# Side-chain edits to a minibinder against HigA

The binder covers a mixed surface on the killer suppression protein HigA from Planctomycetia. One part is a helix rich in charged side chains, and beside it run loops that offer hydrophobic and polar groups. The binder is a 66-residue miniprotein that lays two helices across this surface. All structures and outcomes here are computed predictions, and none has been measured.

Target sequence: MLIGYASTKLEKVCTKRKETLKALSQESAEVLPRRLEDLEAFNNLGQIPIRQTPLHFHPLREDRSGEYVIKLKGGDGIVFRPTGDFETSEDGAPILASVTKIEVVLVGNYHSND

Starting binder: DRDEKERLLIAVYDETDKAYDAYRRALEAAPDGGGASRRRLAEAEANYLKAKDRFRWLLAWLQQNS

Predicted starting complex, target first:
């Protein structure tokens, strides 16, 4: 999938090792490039097994409704949302197989408010 | 068939993740290692690259047959 970033700061955290190590634990920083490669390798969100594998891909709820996460280490994750042209069901939920572009909105501990 | 495709993808991804962890452990165990440590690192790296190639191939195949 194509990966965008919600801010220049997030892009630097995700793509520049020095910035990654400043923002994340060493464990999460070491796995982050691989997790981003996995997201790039998947052709659409519908290919990612829900709550399976070490990715533990799943939708978020409440204040992060419409966002999704894959796990890093500890309580850390990559939180992202669908972008571009994608289809929605009658309930307004994204049809995951139609999602080919995503935007990273948070990298790190996402549990503090969920 | 659809459930079988997902089970195959899970299995192939898990193999890639295990191979990555083994590669990372080999890197950490022998930063200045001798010949045996270099051989173990090279083997772990080769195994990881093979697992990644299988994962990428499977994703391409699943897209064609979805």
């Amino acid at each position: 999938m194509l990966i965008g970033y919600a801010s220049t700061k997030l892009e630097k955290v995700c793509t520049k090792r020095k910035e990654t190590l400043k923002a994340l634990s060493q464990e999460s920083a070491e796995v982050l490039p691989r997790r981003l490669e996995d997201l790039e390798a998947f052709n659409n969100l519908g290919q990612i097994p829900i709550r399976q594998t070490p990715l533990h891909f799943h939708p978020l709820r409440e204040d992060r409704s419409g966002e999704y996460v894959i796990k890093l280490k500890g309580g850390d994750g990559i939180v992202f949302r669908p972008t571009g042209d994608f289809e929605t069901s009658e309930d307004g939920a994204p049809i995951l197989a139609s999602v080919t572009k995503i935007e990273v909105v948070l990298v790190g501990n996402y549990h503090s408010n969920d | 068939d659809r459930d079988e495709k997902e089970r195959l993808l899970i299995a192939v991804y898990d193999e890639t993740d295990k191979a990555y962890d083994a590669y990372r452990r080999a890197l950490e165990a022998a930063p200045d290692g001798g010949g045996a440590s270099r051989r173990r690192l090279a083997e772990a790296e080769a195994n990881y690259l093979k697992a990644k190639d299988r994962f990428r191939w499977l994703l391409a195949w699943l897209q064609q047959n979805s």

At the start, the binder's first helix runs from the target's Pro49–Leu55 loop past Asp38, Arg35 and Arg34 to Glu30. The second helix meets the target's Glu37, Ala41, Phe42 and Asn43. Every edit is to the binder, and each design is compared with the baseline, meaning the best design so far.

## Tyr20→Phe

This design comes out ahead in the prediction and becomes the baseline. In the first helix, Tyr20 hydrogen-bonds to the backbone of the target's Glu30 and rests against Arg34. Phenylalanine gives up that bond, keeps Arg34 and adds Val31, which suggests that nonpolar contact is worth more here than the hydroxyl.

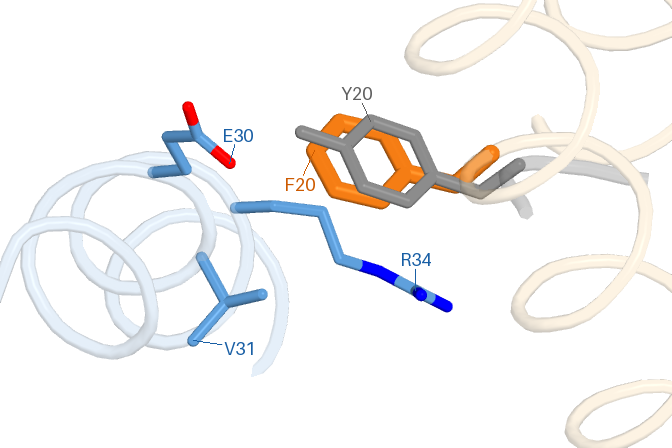
Tyr20→Phe beside the target's Glu30, Val31 and Arg34, with the old side chain gray, the new one orange and target residues blue. The close-ups each come from a single predicted structure, whose polar contacts are dashed; the text follows the consensus of the predictions, so the two can differ.

## Leu9→His, Tyr13→Phe, Arg24→His, Phe55→Leu

The combination comes out far behind in the prediction, with no reliable placement on the target. In the baseline, binder Leu9 and Phe55 cover the target's Pro49 and Phe42, respectively. Tyr13 hydrogen-bonds to the target's Arg35 and Asp38, and Arg24 pairs with its Glu30. The edits disturb hydrophobic and polar contacts together, so none can be singled out.

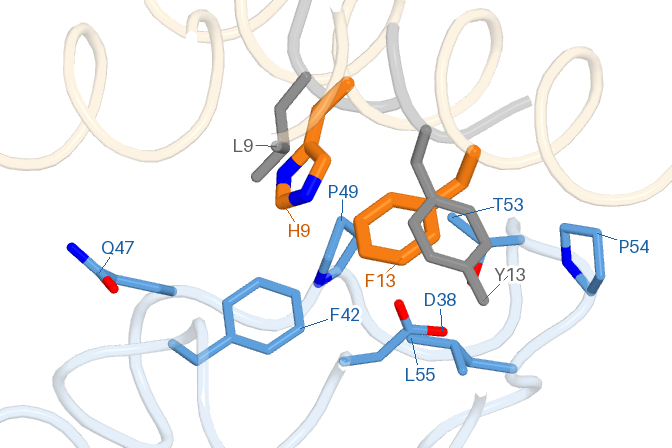
Tyr13→Phe and Leu9→His, with target residues including Asp38, Phe42, Pro49 and Pro54.

## Glu6→Val, Leu59→Glu

In the prediction this pair lands far behind, and its binding mode is uncertain. Glu6 lies against the target's Pro49, while Leu59, in the second helix, covers the target's Ala41 and Phe42. A carboxylate on that nonpolar patch is plausibly costly, though the valine may contribute too.

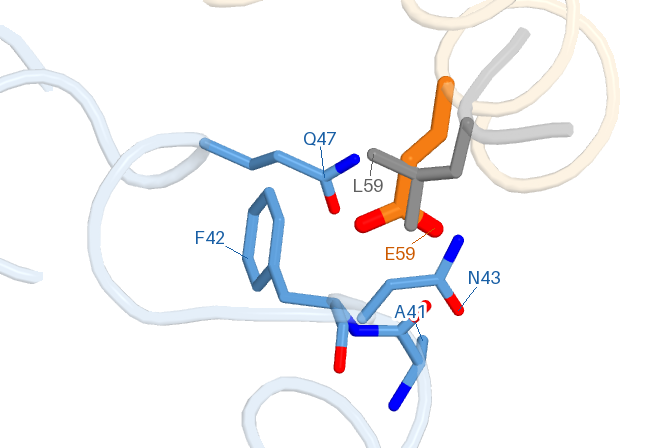
Leu59→Glu near the target's Ala41, Phe42, Asn43 and Gln47.

## Ala42→Arg

The design comes out level in the prediction, so the baseline stays. Neither side chain at this second-helix position keeps up a contact with the target. Binder Gln63 gains a hydrogen bond to the target's Asn43, without evident benefit.

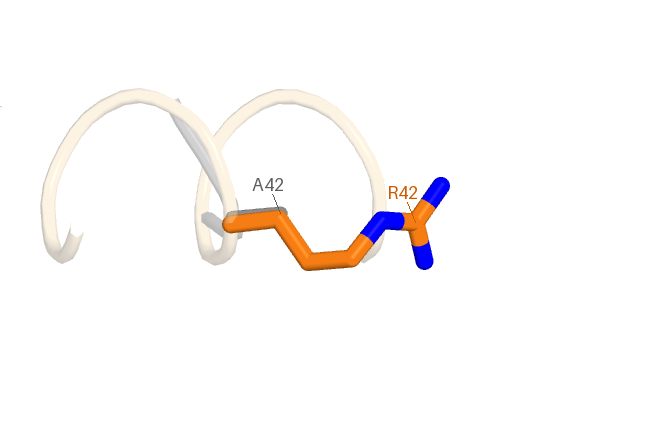
Ala42→Arg, with no target residue near enough to be drawn.

## Thr16→Ser, Glu28→His

Together these come out ahead in the prediction, and both join the baseline. Thr16 only grazes the target's Arg34, whereas serine forms hydrogen bonds with it, including a backbone one. Histidine replaces the repulsion between Glu28 and the target's Glu30 with a hydrogen bond. Either gain could outweigh what the target's Arg34 loses, namely its contact with binder Tyr13 and its salt bridge with binder Asp17.

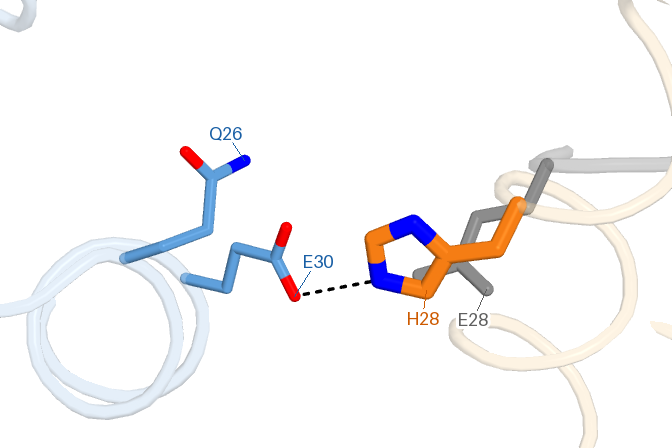
Glu28→His beside the target's Gln26 and Glu30.

## Ile10→Leu, His28→Lys, Phe55→Met, Gln63→Ser

This set falls far behind in the prediction. Leu10 keeps the target's Pro49 and Gln52 but loses Thr53, and binder Leu9 shifts from the target's Pro49 to Phe42. Met55 and Ser63 still touch the target's Phe42 and Asn43, while Lys28 forms salt bridges with its Glu27 and Glu30. A poorer fit against the loop may be the cost, and the new charge pairs do not rescue the design.

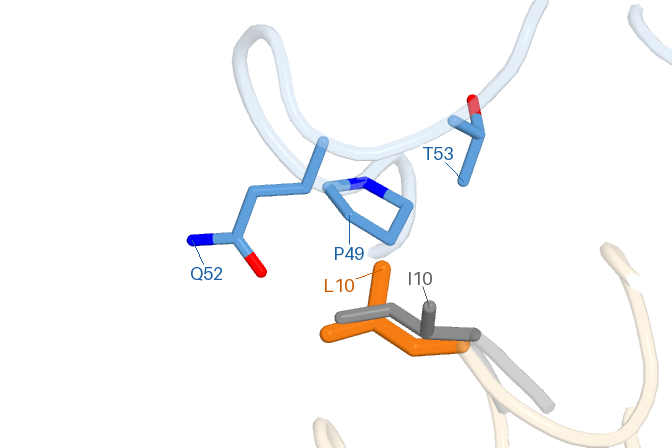
Ile10→Leu against the target's Pro49, Gln52 and Thr53.

## Leu9→Phe, Asp17→Ser, Phe20→Arg, Phe55→Ser

The prediction puts this design far behind and cannot settle where it sits. Serine cannot reproduce Asp17's salt bridge to the target's Arg35, or Phe55's broad contact with its Phe42. Arg20 would bring positive charge beside the target's Arg34, and Phe9 would add bulk at its Pro49. Any of these could matter.

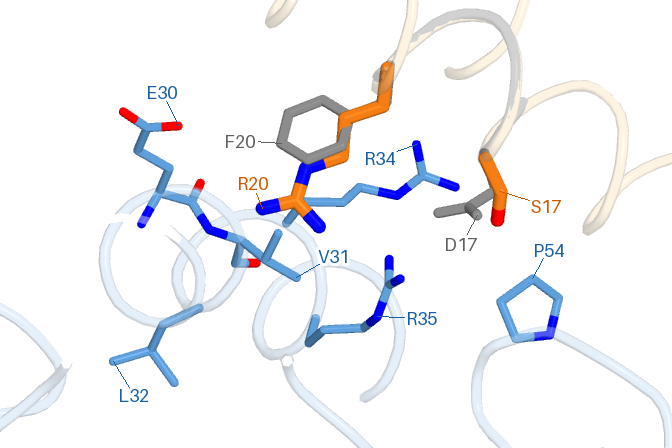
Phe20→Arg and Asp17→Ser, laid onto the earlier design's pose, near the target's Val31, Arg34, Arg35 and Pro54.

## Ile10→Val, Arg24→Glu, Lys52→Arg, Phe55→Tyr

These edits come out far behind in the prediction, leaving no dependable model of the complex. Arg24 forms a salt bridge with the target's Glu30, so glutamate would turn attraction into repulsion. The milder edits also alter contact residues: Ile10 at the target's Pro49 loop, Lys52 at its Glu37 and Phe55 at its Phe42.

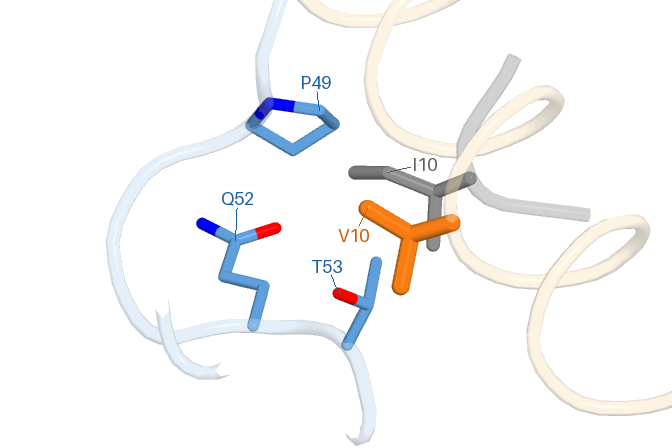
Ile10→Val beside the target's Pro49, Gln52 and Thr53.

## Arg24→Leu, Leu59→Val

The pair finishes about even with the baseline in the prediction and is not kept. Leu24 still touches the target's Glu30, but loses the salt bridge, the Val31 contact and an unfavorable closeness to Lys73. Val59 keeps the target's Phe42, loses Ala41 and moves its backbone hydrogen bond from Asn43 to Gln47. Binder Leu9 also reaches the target's Phe42, so gains and losses may cancel.

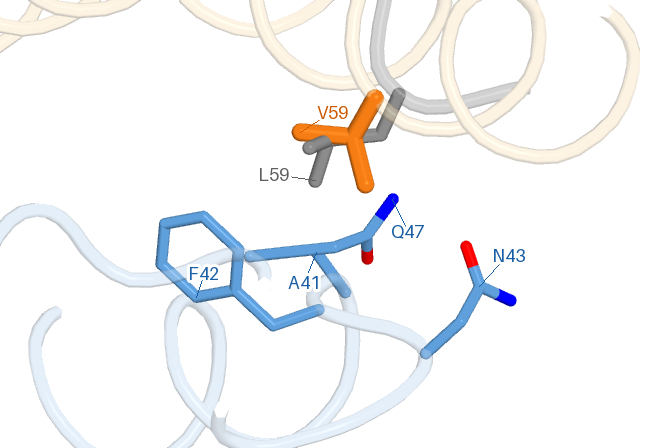
Leu59→Val with the target's Ala41, Phe42, Asn43 and Gln47.

## Asp21→Glu

This edit comes out level in the prediction, and the baseline is unchanged. Asp21 hardly reaches the target's Lys73, while the longer glutamate forms a salt bridge with it. Exposed charge pairs compete with water, which may be why this one adds so little.

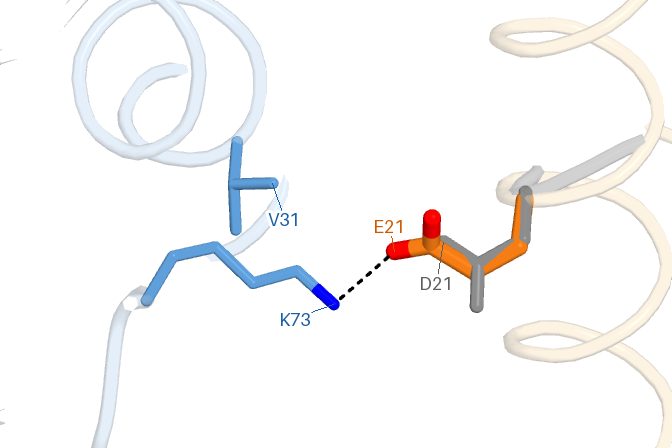
Asp21→Glu near the target's Val31 and Lys73.

## Glu6→Trp, Phe20→Pro, Asp21→Trp, His28→Arg

The result is far behind in the prediction, without a trustworthy position on the target. Proline removes the ring that lies against the target's Val31 and Arg34, and it probably disrupts the first helix. The tryptophans add bulk where the binder only brushes the target's Pro49 and Lys73, and Arg28 replaces the histidine bonded to its Glu30.

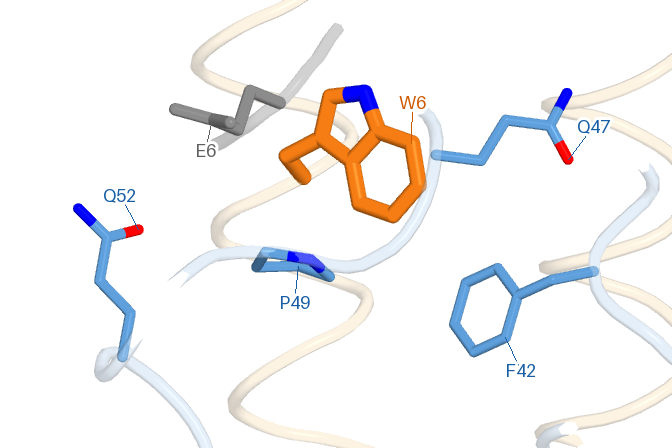
Glu6→Trp near the target's Phe42, Gln47, Pro49 and Gln52.

## Ile10→Val, Ala11→Glu, Leu59→Pro, Gln63→His

This design ends up far behind in the prediction. Val10 and His63 keep their predecessors' partners, and position 11 stays off the interface. Pro59 still meets the target's Ala41 and Phe42, with its backbone bond moved from Asn43 to Gln47, and binder Leu9 and Phe55 even gain contacts. The contacts do not explain the drop, though proline may strain the second helix.

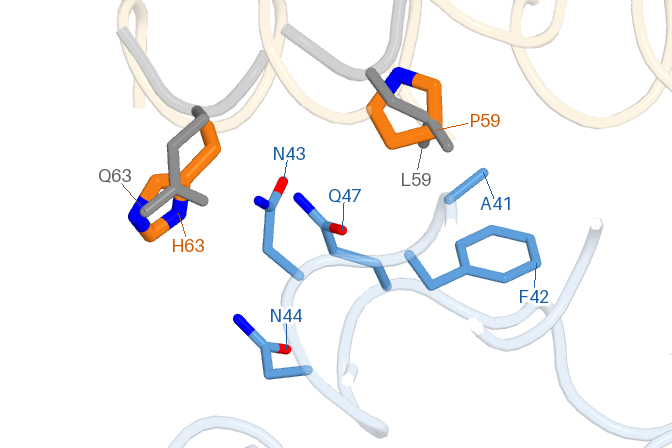
Leu59→Pro and Gln63→His along the target's Ala41, Phe42, Asn43, Asn44 and Gln47.

## Asp21→Leu, Leu59→Phe

The prediction places this pair far behind and finds no convincing arrangement for it. Leu21 removes a negative charge near the target's Lys73, although that contact is marginal. Phenylalanine may be too bulky for the space Leu59 fills at the target's Ala41 and Phe42, but the two effects cannot be separated.

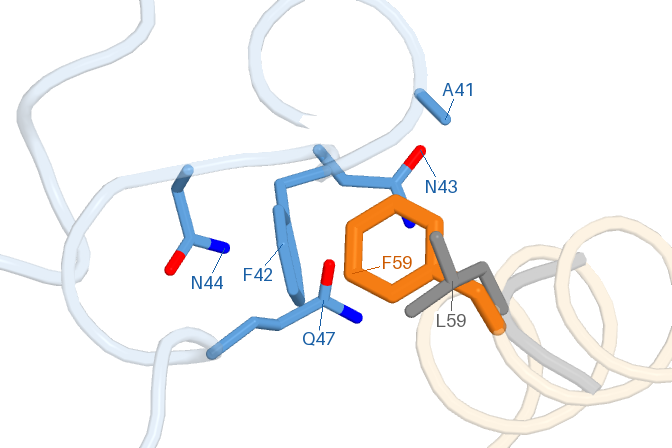
Leu59→Phe, laid onto the earlier design's pose, near the target's Ala41, Phe42, Asn43 and Gln47.

## Glu6→Gln, Asp21→Tyr, Leu59→His, Leu62→Arg

These changes come out far behind in the prediction, and the binder's placement is unresolved. Glu6, Asp21 and Leu62 only skim the target's Pro49, Lys73 and Gln47, respectively. Leu59 is more engaged, which makes a polar ring at the target's Ala41 and Phe42 a reasonable suspect.

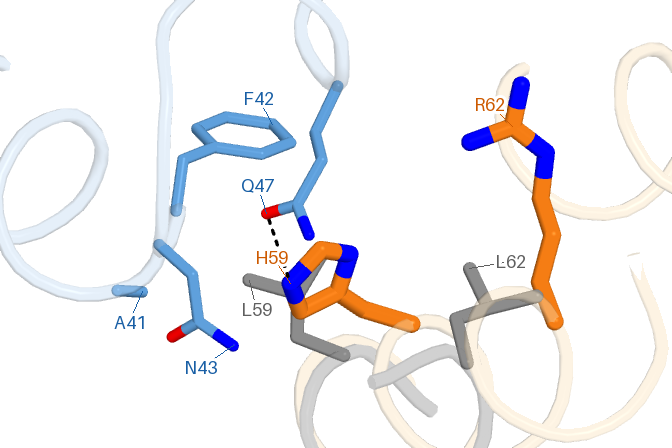
Leu59→His and Leu62→Arg beside the target's Ala41, Phe42, Asn43 and Gln47.

## Leu9→Ile, Phe20→Met, Asp21→Glu, Asp32→Arg

This set comes out ahead in the prediction, and all its edits enter the baseline. Ile9 spans the target's Phe42 and Pro49, where leucine reaches only Pro49. Met20 preserves the contacts with the target's Val31 and Arg34, Glu21 pairs with its Lys73, and position 32 stays clear of the interface. Since Asp21→Glu alone is neutral, the other edits probably contribute, perhaps through Ile9's wider coverage.

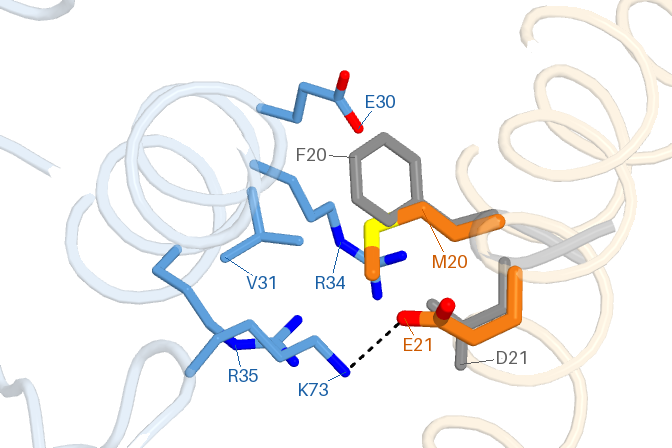
Phe20→Met and Asp21→Glu with the target's Glu30, Val31, Arg34, Arg35 and Lys73.

## Tyr48→Trp

The design comes out behind in the prediction. Tyr48, in the second helix, lies against the target's Arg34, but tryptophan makes only glancing contact. Binder Ser16 also loses its backbone hydrogen bond to that arginine, suggesting that the larger ring unsettles the local fit.

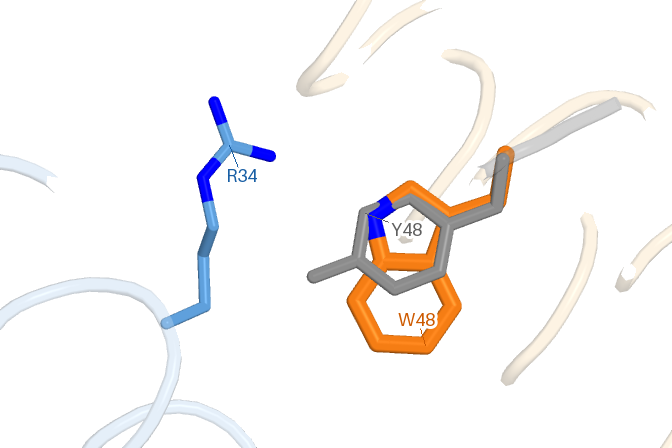
Tyr48→Trp next to the target's Arg34.

## Tyr13→Phe, Asp14→Glu, Lys52→Glu, Leu59→Met

In the prediction this combination trails far behind. Phe13 keeps its nonpolar contacts but cannot hydrogen-bond to the target's Arg35 and Asp38, and Glu52 faces the target's Glu37 with like charge instead of a salt bridge. Met59 retains leucine's partners, and Glu14 settles against the target's Thr53. Elsewhere, binder Phe55 gains the target's Ala41, while Ser16 and Tyr48 lose interactions with its Arg34, and Met20 with its Val31. The lost hydroxyl and reversed charge are the likeliest causes.

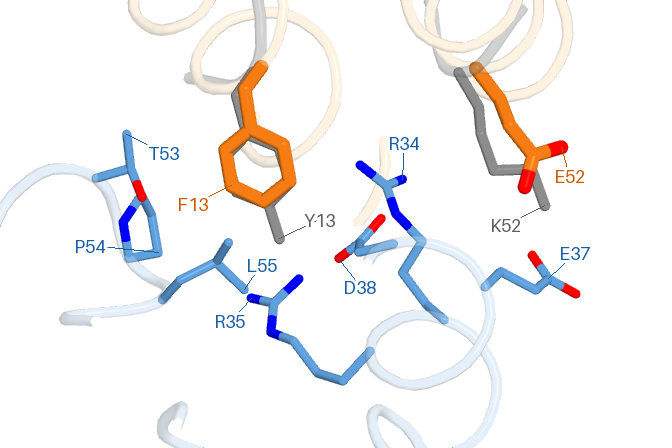
Tyr13→Phe and Lys52→Glu, with target residues including Arg35, Glu37, Asp38 and Pro54.

## Ile9→Val, Ser16→Tyr, Arg24→His, Leu59→Lys

This design comes out far behind in the prediction, with no credible docked structure. Val9 has less reach across the target's Phe42 and Pro49, Tyr16 could crowd its Arg34, and His24 is a weaker partner for its Glu30. Lys59 would put a charge at the target's Ala41 and Phe42. Their separate effects are unknown.

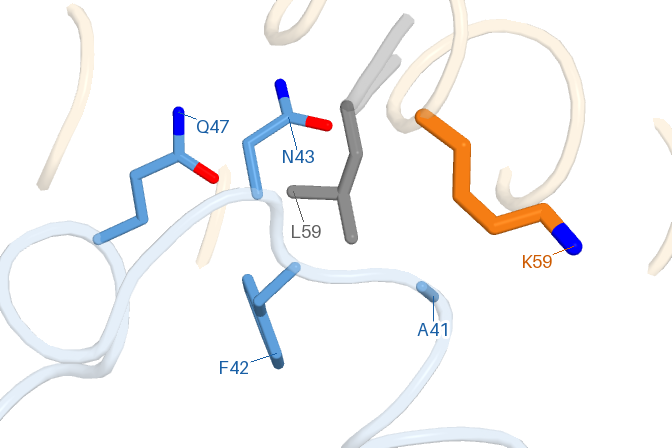
Leu59→Lys near the target's Ala41, Phe42, Asn43 and Gln47.

## What this target wants from a binder

The best design carries Leu9→Ile, Thr16→Ser, Tyr20→Met, Asp21→Glu, Glu28→His and Asp32→Arg relative to the start. It comes out far ahead of the starting binder in the prediction, with a confidently modelled interface.

Final binder: DRDEKERLIIAVYDESDKAMEAYRRALHAAPRGGGASRRRLAEAEANYLKAKDRFRWLLAWLQQNS

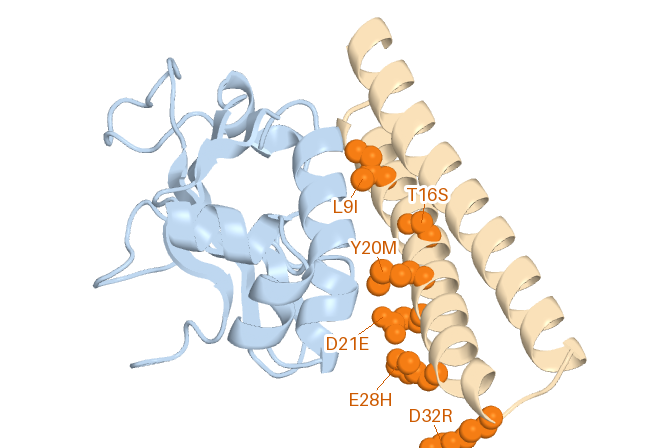
The final complex, with the target pale blue, the binder pale orange and side chains that differ from the start as orange spheres.

The predictions favor well-fitted hydrophobic side chains against the target's loops. Binder Ile9 and Ile10 cover the Pro49 region, while Phe55 and Leu59 cover Phe42. Valine at binder position 59 is tolerated alongside Arg24→Leu, but every design with a charged, aromatic or proline residue there falls far behind, always with other edits present. Binder position 20 suits phenylalanine or methionine against the target's Val31 and Arg34.

Along the target's charged helix, the predictions favor complementary polar groups. Binder Tyr13 bonds to the target's Arg35 and Asp38, Asp17 pairs with Arg35, and Lys52 with Glu37. The target's Arg34 suits a small serine at binder position 16 and tyrosine over tryptophan at 48. Its Glu30 is met by binder His28 and Arg24, though that arginine appears replaceable.

The changes to avoid, on these predictions, are acids facing the target's Glu30 or Glu37, prolines within the binder's helices, and added charge or bulk at the Ala41–Phe42 patch. An extra salt bridge at the edge is not by itself a reason to expect tighter binding.